The target was a LuxR-family two-component transcriptional regulator from Burkholderiales, possibly a single domain of it.

Target sequence: MLRALQNHPTGNGIVPDAEPSPLSARETEILHLLAKGMSFNEIGEILTISPHTVTAHIKKIYRKLQVHSRGEAVYEASQMGLLHN

Starting minibinder: SSLRAQLEAQEQQIIDDIQIHLMFREEGRRRVREAERLLREAERSGASPDEVRRARQQLEDEIDMFERTERALVANRRALAEVRAALAALAAQ

Backbone model:
Amino acid sequence: MLRALQNHPTGNGIVPDAEPSPLSARETEILHLLAKGMSFNEIGEILTISPHTVTAHIKKIYRKLQVHSRGEAVYEASQMGLLHN
Amino acid sequence: SSLRAQLEAQEQQIIDDIQIHLMFREEGRRRVREAERLLREAERSGASPDEVRRARQQLEDEIDMFERTERALVANRRALAEVRAALAALAAQ
């Protein structure tokens, strides 16, 4: 239907559930592995998903956190309390 | 682990980051073009000054994000070359 259009460009204005958590459970798992220094291939092996799927999740993570690198993502996630030791 | 192993891990992390930046580059061009179009529509339609200001701010934000991605890509390509040179120097010892 038109679900992709409704979810993509206007998340702030159309979706009434504003950010109970910025990341999905899978995105959070991937973020933790990124923070450990894992490569995309290693993350895919650990989670039993393809490297292309890992990359797609990382793109979503970076967009949600408004960051452009692994270092920025880890730092921002730490500041937001998304990394659990 | 050895210096070689550390450099190889760094190389892979840089390669991974370049892949992400290339994906963002394509989307960034699209986002800037769309923000430009929306600003022109607001100006042409006689939208309120506040609406025009918000559209202009959105365009400026998209341009900034695109330029930050481009700078990151350039920096990572340079870093990759440096890491590969260091690996080559170790192999020559």
């Amino acid at each position: 239907m038109l679900r992709a259009l409704q979810n993509h460009p206007t998340g702030n204005g159309i979706v009434p559930d504003a950010e109970p958590s910025p990341l999905s459970a899978r995105e959070t798992e991937i973020l933790h592995l990124l923070a450990k220094g894992m490569s995309f291939n290693e993350i895919g092996e650990i989670l039993t998903i393809s490297p292309h799927t890992v990359t797609a999740h990382i793109k979503k993570i970076y967009r949600k956190l408004q960051v452009h690198s692994r270092g920025e993502a880890v730092y921002e996630a730490s500041q937001m309390g998304l990394l659990h030791n | 682990s050895s210096l070689r192993a550390q450099l190889e891990a760094q190389e892979q992390q840089i390669i991974d980051d370049i892949q992400i930046h290339l994906m963002f580059r394509e989307e960034g061009r699209r986002r800037v073009r769309e923000a430009e179009r929306l600003l022109r529509e607001a100006e042409r339609s006689g939208a309120s000054p506040d609406e025009v200001r918000r559209a202009r701010q959105q365009l400026e934000d998209e341009i900034d994000m695109f330029e930050r991605t481009e700078r990151a890509l350039v920096a990572n390509r340079r870093a990759l070359a440096e890491v590969r040179a260091a690996l080559a120097a170790l192999a020559a010892q």

All structures and binding outcomes described here were computed, not measured.

The first design, Q13D with D16A in the binder's first helix, was predicted to be deleterious. Q13 had hydrogen-bonded to the backbone of target G37, while D16 had bonded to the backbone of target F40 and formed a salt bridge with target R70. Alanine can do neither job, a plausible cost, although the variant could not be placed reliably. The starting sequence remained the working design.

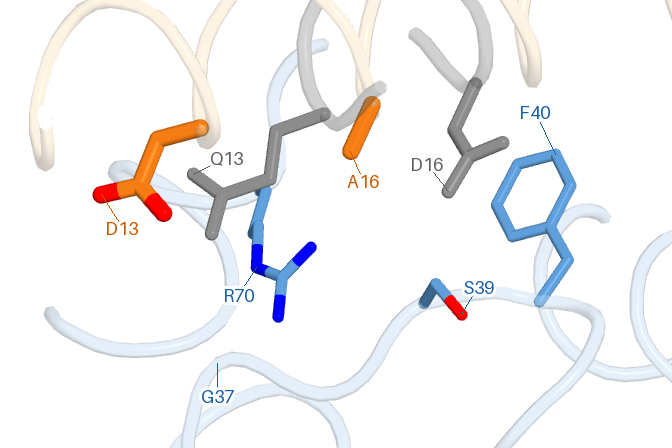
Q13D and D16A near target G37, S39, F40 and R70, with old side chains in gray, new ones in orange and target residues in blue. In every panel, a dashed line is a polar contact in that particular model; the text goes by what most predictions agree on, which may be fewer bonds.

Q13H with D16F gave a poorer predicted binder and was dropped. Its placement was also uncertain. Phenylalanine might in principle stack against target F40, but like alanine it gave up the charge that had paired with target R70.

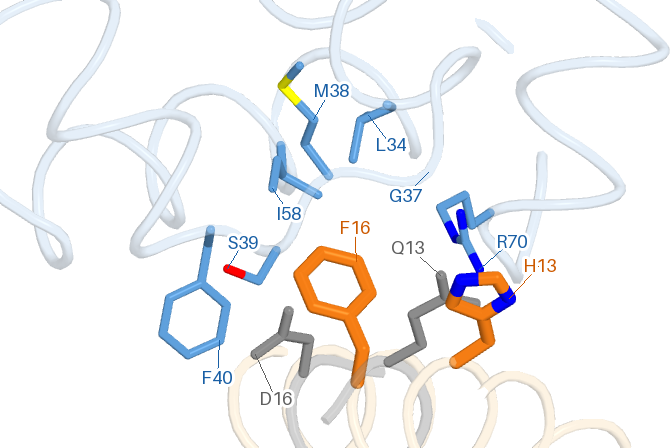
Q13H and D16F among target residues including G37, F40 and R70.

E27F and R30M were together predicted to be deleterious and were not kept. E27, farther along the first helix, had formed salt bridges with target K59 and R63, whereas R30 had no lasting contact. An aromatic ring may have suited that charged patch poorly, but no dependable model showed this.

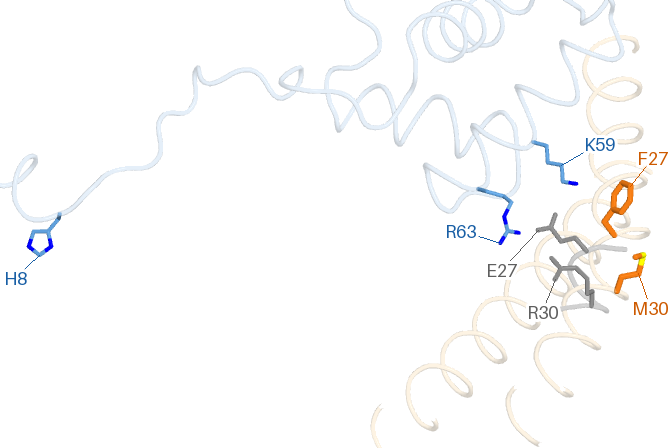
E27F and R30M with target H8, K59 and R63.

Combining I20E with H21Y produced a poorer predicted binder, which was discarded. I20 had nestled among target F40, T55, I58 and Y62, and H21 had hydrogen-bonded to the backbone of target H68. The variant's position was unresolved, but burying a carboxylate in such a largely nonpolar site would probably be costly.

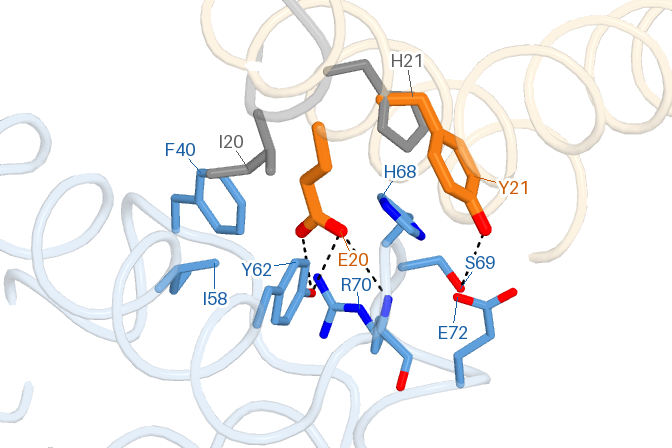
I20E and H21Y near target F40, I58, Y62 and H68.

E27Q, Q58R and M65F made a much better predicted binder, which became the working design. In the second helix, M65 had touched only target H68; F65 lay against target R63, Q66 and H68 and added a backbone hydrogen bond to H68. Binder D17 also gained contacts with target Y62 and S69. Q27 lost the glutamate's salt bridges, and R58 made no persistent contact. The ring's broader coverage was a likely source of the gain, though it was not tested alone.

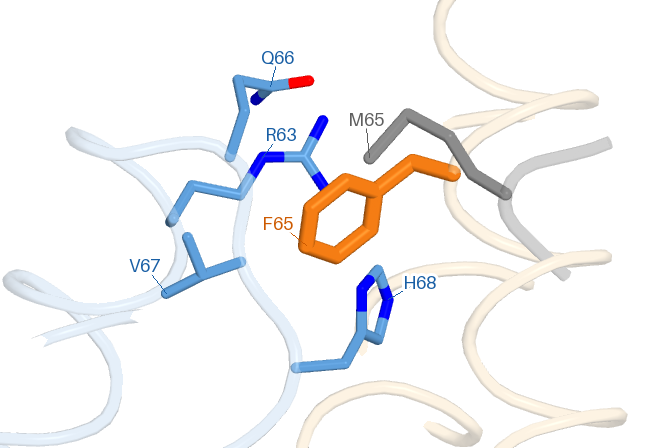
M65F beside target R63, Q66, V67 and H68.

D16E with D61R was predicted to be neutral, leaving the working design unchanged. E16 preserved the aspartate's bonds to target F40 and R70 and also reached target S39. R61, at a previously unengaged position, formed a salt bridge with the target's own D17. These extra contacts brought no clear net benefit.

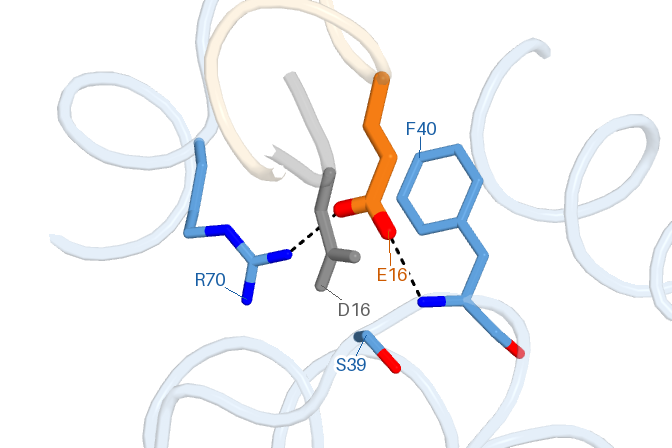
D16E beside target S39, F40 and R70.

The pair F24L and E34R was predicted to be beneficial and was carried forward. Leucine met the same target residues as phenylalanine, K59, Y62 and R63, while position 34 stayed out of contact. Binder Q27 gained a hydrogen bond to target R63 and binder T69 settled against target H68, although F65 lost its backbone bond. The smaller leucine may have let the helices seat differently, but the charge reversal at 34 could also have contributed.

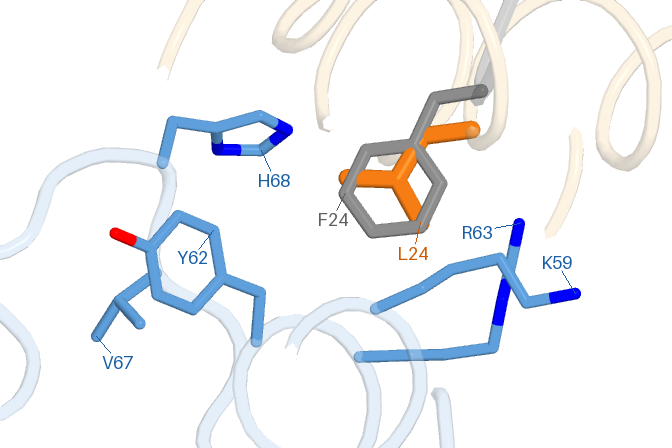
F24L with target K59, Y62, R63, V67 and H68.

D16L, R68Y and A72F yielded a much poorer predicted binder and were rejected. No trustworthy arrangement emerged. Leucine removed the charge facing target R70, tyrosine replaced an arginine that had hydrogen-bonded to target Q66, and phenylalanine added bulk where alanine had rested on target H68. Any of these could have been responsible.

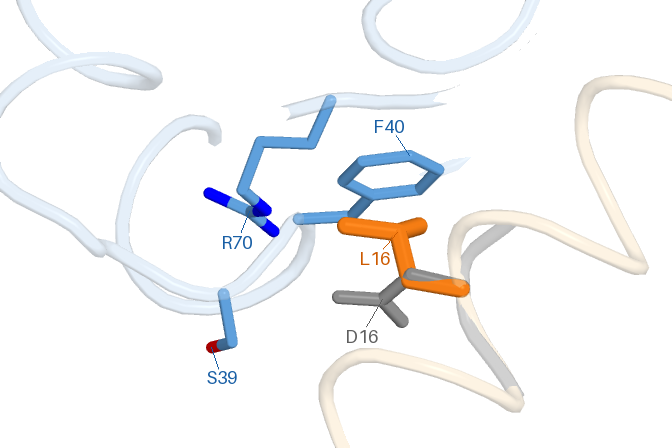
D16L near target S39, F40 and R70, with the variant overlaid on the earlier design's pose.

D16P with D17N was predicted to be strongly deleterious and was set aside. P16 still touched target F40 but lost the hydrogen bond and the salt bridge to target R70. D17 had engaged target Y62, S69 and the R70 backbone, whereas N17 only grazed target F40. Losing both acids, and placing proline within a helix, probably undid this polar anchor.

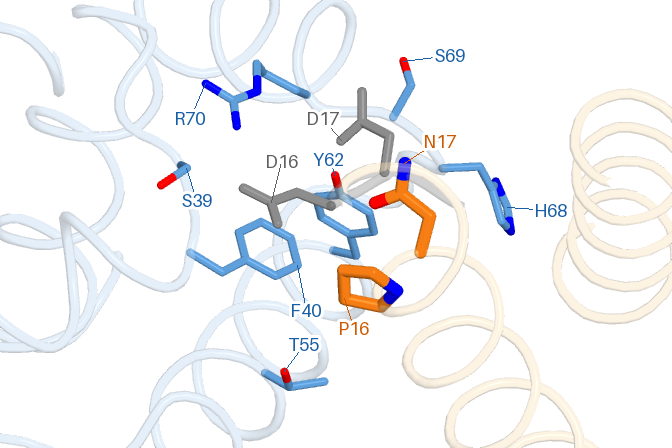
D16P and D17N near target F40, Y62, S69 and R70.

L24F, Q27E and F65M, all returns to starting residues, gave a far poorer predicted binder and were not adopted. F24 met the same neighbors as leucine, and E27 regained salt bridges with target K59 and R63. However, M65 scarcely reached target H68, and binder D17 lost its hold on target Y62. The salt bridges apparently could not compensate, nor could the retained binder R34 and R58.

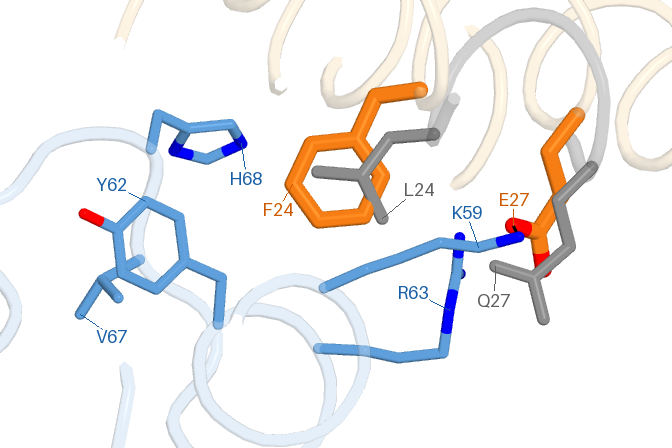
L24F and Q27E with target K59, Y62, R63, V67 and H68.

A large deleterious effect was predicted for Q27W, D61S and F65Q, so the working design stood. The complex could not be modelled with confidence. D61 had been unengaged, making the likelier causes a bulky tryptophan where Q27 had bonded to target R63, or the loss of the ring covering target R63, Q66 and H68.

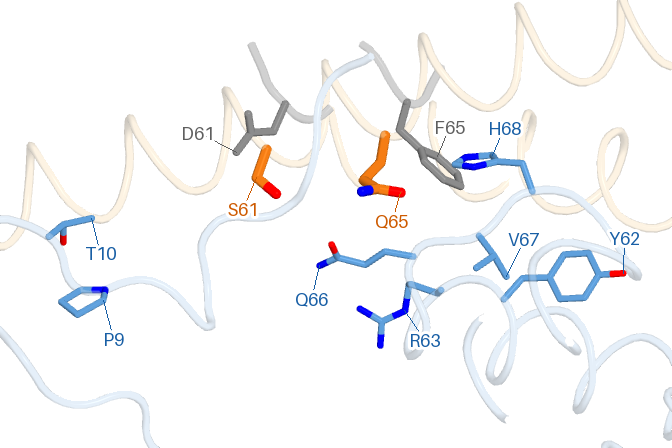
F65Q and D61S with target residues including R63, Q66 and H68.

D16E with H21N made a better predicted binder and became the working design. E16 retained the interactions with target F40 and R70. N21 kept histidine's hydrogen bond to the backbone of target H68 and also fitted against that residue, while binder R68 no longer did. Since D16E had been part of a neutral pair earlier, the compact asparagine was the likelier contributor, though neither mutation was isolated.

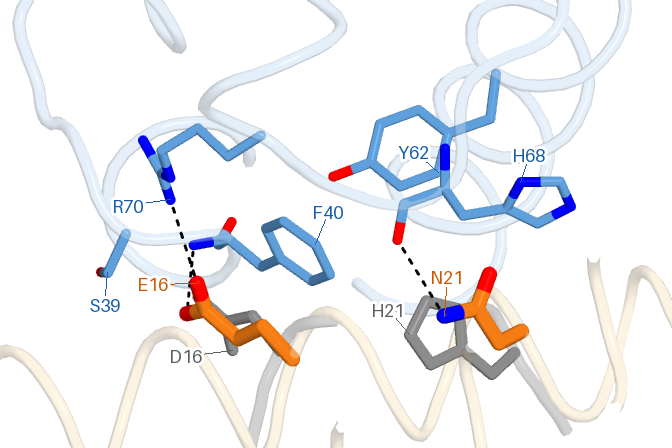
D16E and H21N near target S39, F40, Y62, H68 and R70.

Q19N with R68K was predicted to be neutral and was not retained. Q19 had only brushed target F40 and T55, and N19 lost even that. K68 gave up arginine's hydrogen bonds to target Q66 and lightly touched target H68, suggesting that those bonds mattered little.

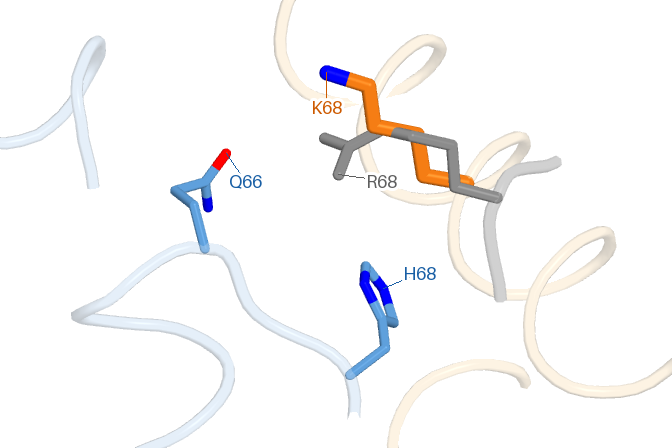
R68K beside target Q66 and H68.

D17L and A72R were predicted to be highly deleterious and were abandoned. Leucine could not reproduce D17's hydrogen bonds to target Y62 and the R70 backbone, and arginine may have crowded target H68. Without a reliable structure, both explanations remained tentative.

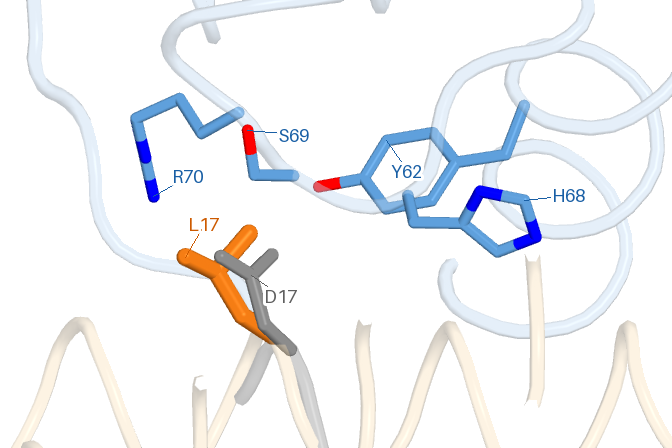
D17L near target Y62, H68, S69 and R70, with the variant superimposed on the earlier design's pose.

N21L, M23Y and F65Y produced a poorer predicted binder and were passed over. Y65 kept the ring's contacts and added hydrogen bonds to the backbone of target Y62 and V67. But L21 lost the bond to target H68, Y23 lost methionine's contact with target T55, and binder L24 and Q27 drew away from target K59. Losses along the first helix may have outweighed anything the hydroxyl offered.

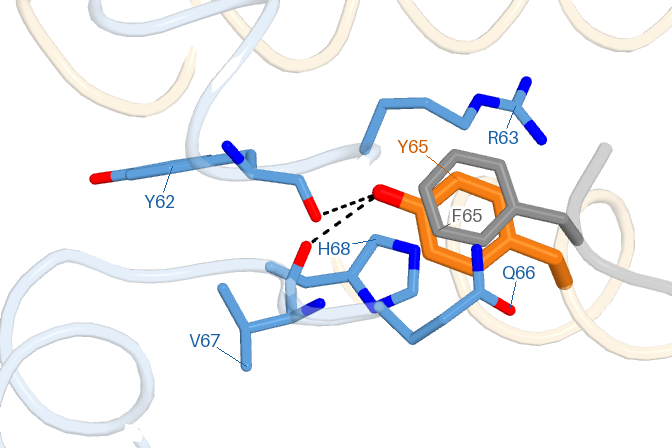
F65Y with target Y62, R63, Q66, V67 and H68.

With M23V, L24E and R68Y, the design was a much poorer predicted binder and went no further. The binder shifted on the target. V23 no longer reached target T55, and E24 kept target K59 but lost Y62 and R63. Y68 exchanged the bonds to target Q66 for contacts with target V67, H68 and E72. Thinner nonpolar coverage by the first helix probably contributed to the decline.

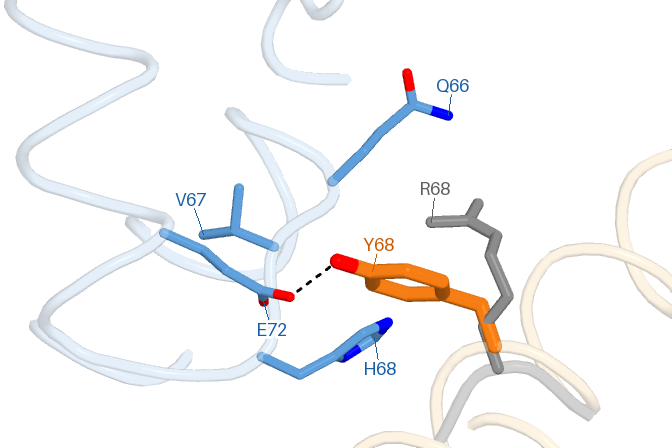
R68Y near target Q66, V67, H68 and E72, with the old binder laid onto the new pose.

I20N with M23I was predicted to be strongly deleterious and was not taken up. N20 kept target K59 and Y62 but lost F40, T55 and I58, and I23 also fell short of target T55. A small polar residue probably left the hydrophobic site underfilled, in keeping with the earlier decline when I20E was included.

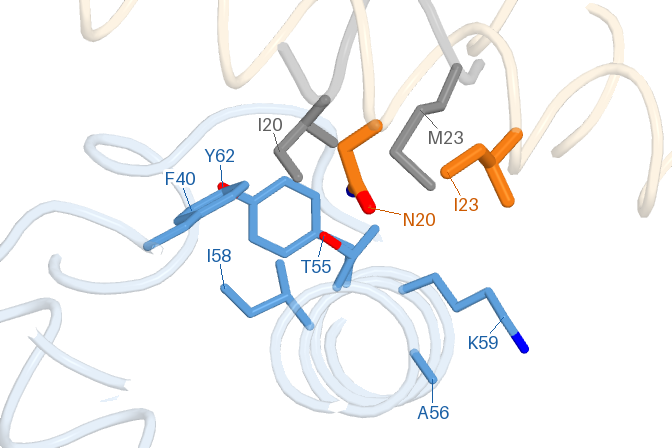
I20N and M23I among target F40, T55, A56, I58, K59 and Y62.

The best design overall was the one reached with D16E and H21N, which also carried F24L, E27Q, E34R, Q58R and M65F. It was a far better predicted binder than the start, with a confidently modelled interface.

Its sequence was: SSLRAQLEAQEQQIIEDIQINLMLREQGRRRVRRAERLLREAERSGASPDEVRRARQRLEDEIDFFERTERALVANRRALAEVRAALAALAAQ

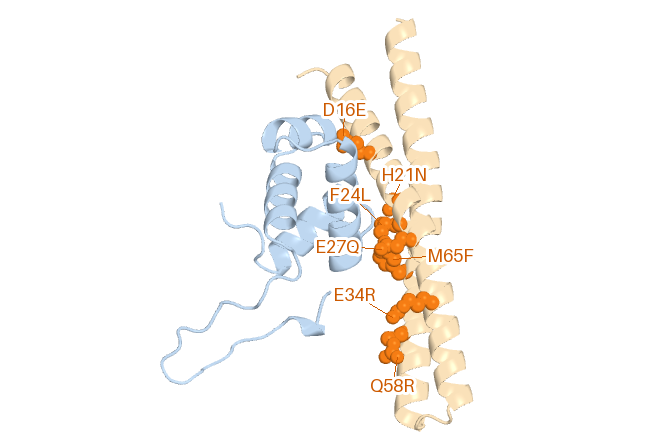
The whole final complex, with the target in pale blue, the binder in pale orange and side chains that differ from the start as orange spheres.

The predictions favored a first helix with a nonpolar center: I20 among target F40, T55, I58, K59 and Y62, M23 reaching target T55, and L24 against target K59, Y62 and R63. Beside it, they favored an acid at binder position 16 for target F40 and R70, aspartate at 17 for target Y62 and the R70 backbone, and asparagine at 21 for the backbone of target H68. Neutral Q27 served at target R63. On the second helix, they favored an aromatic F65 across target R63, Q66 and H68, with small T69 and A72 against H68; binder position 68 appeared to tolerate lysine.

Because mutations always came in groups, these preferences were inferences. The predictions argued against removing either acid at 16 or 17, putting polar residues at 20 or 24, replacing M23 with side chains that missed target T55, giving up the ring at 65, or adding bulk at 27 or 72. Extra salt bridges were no guarantee of stronger predicted binding.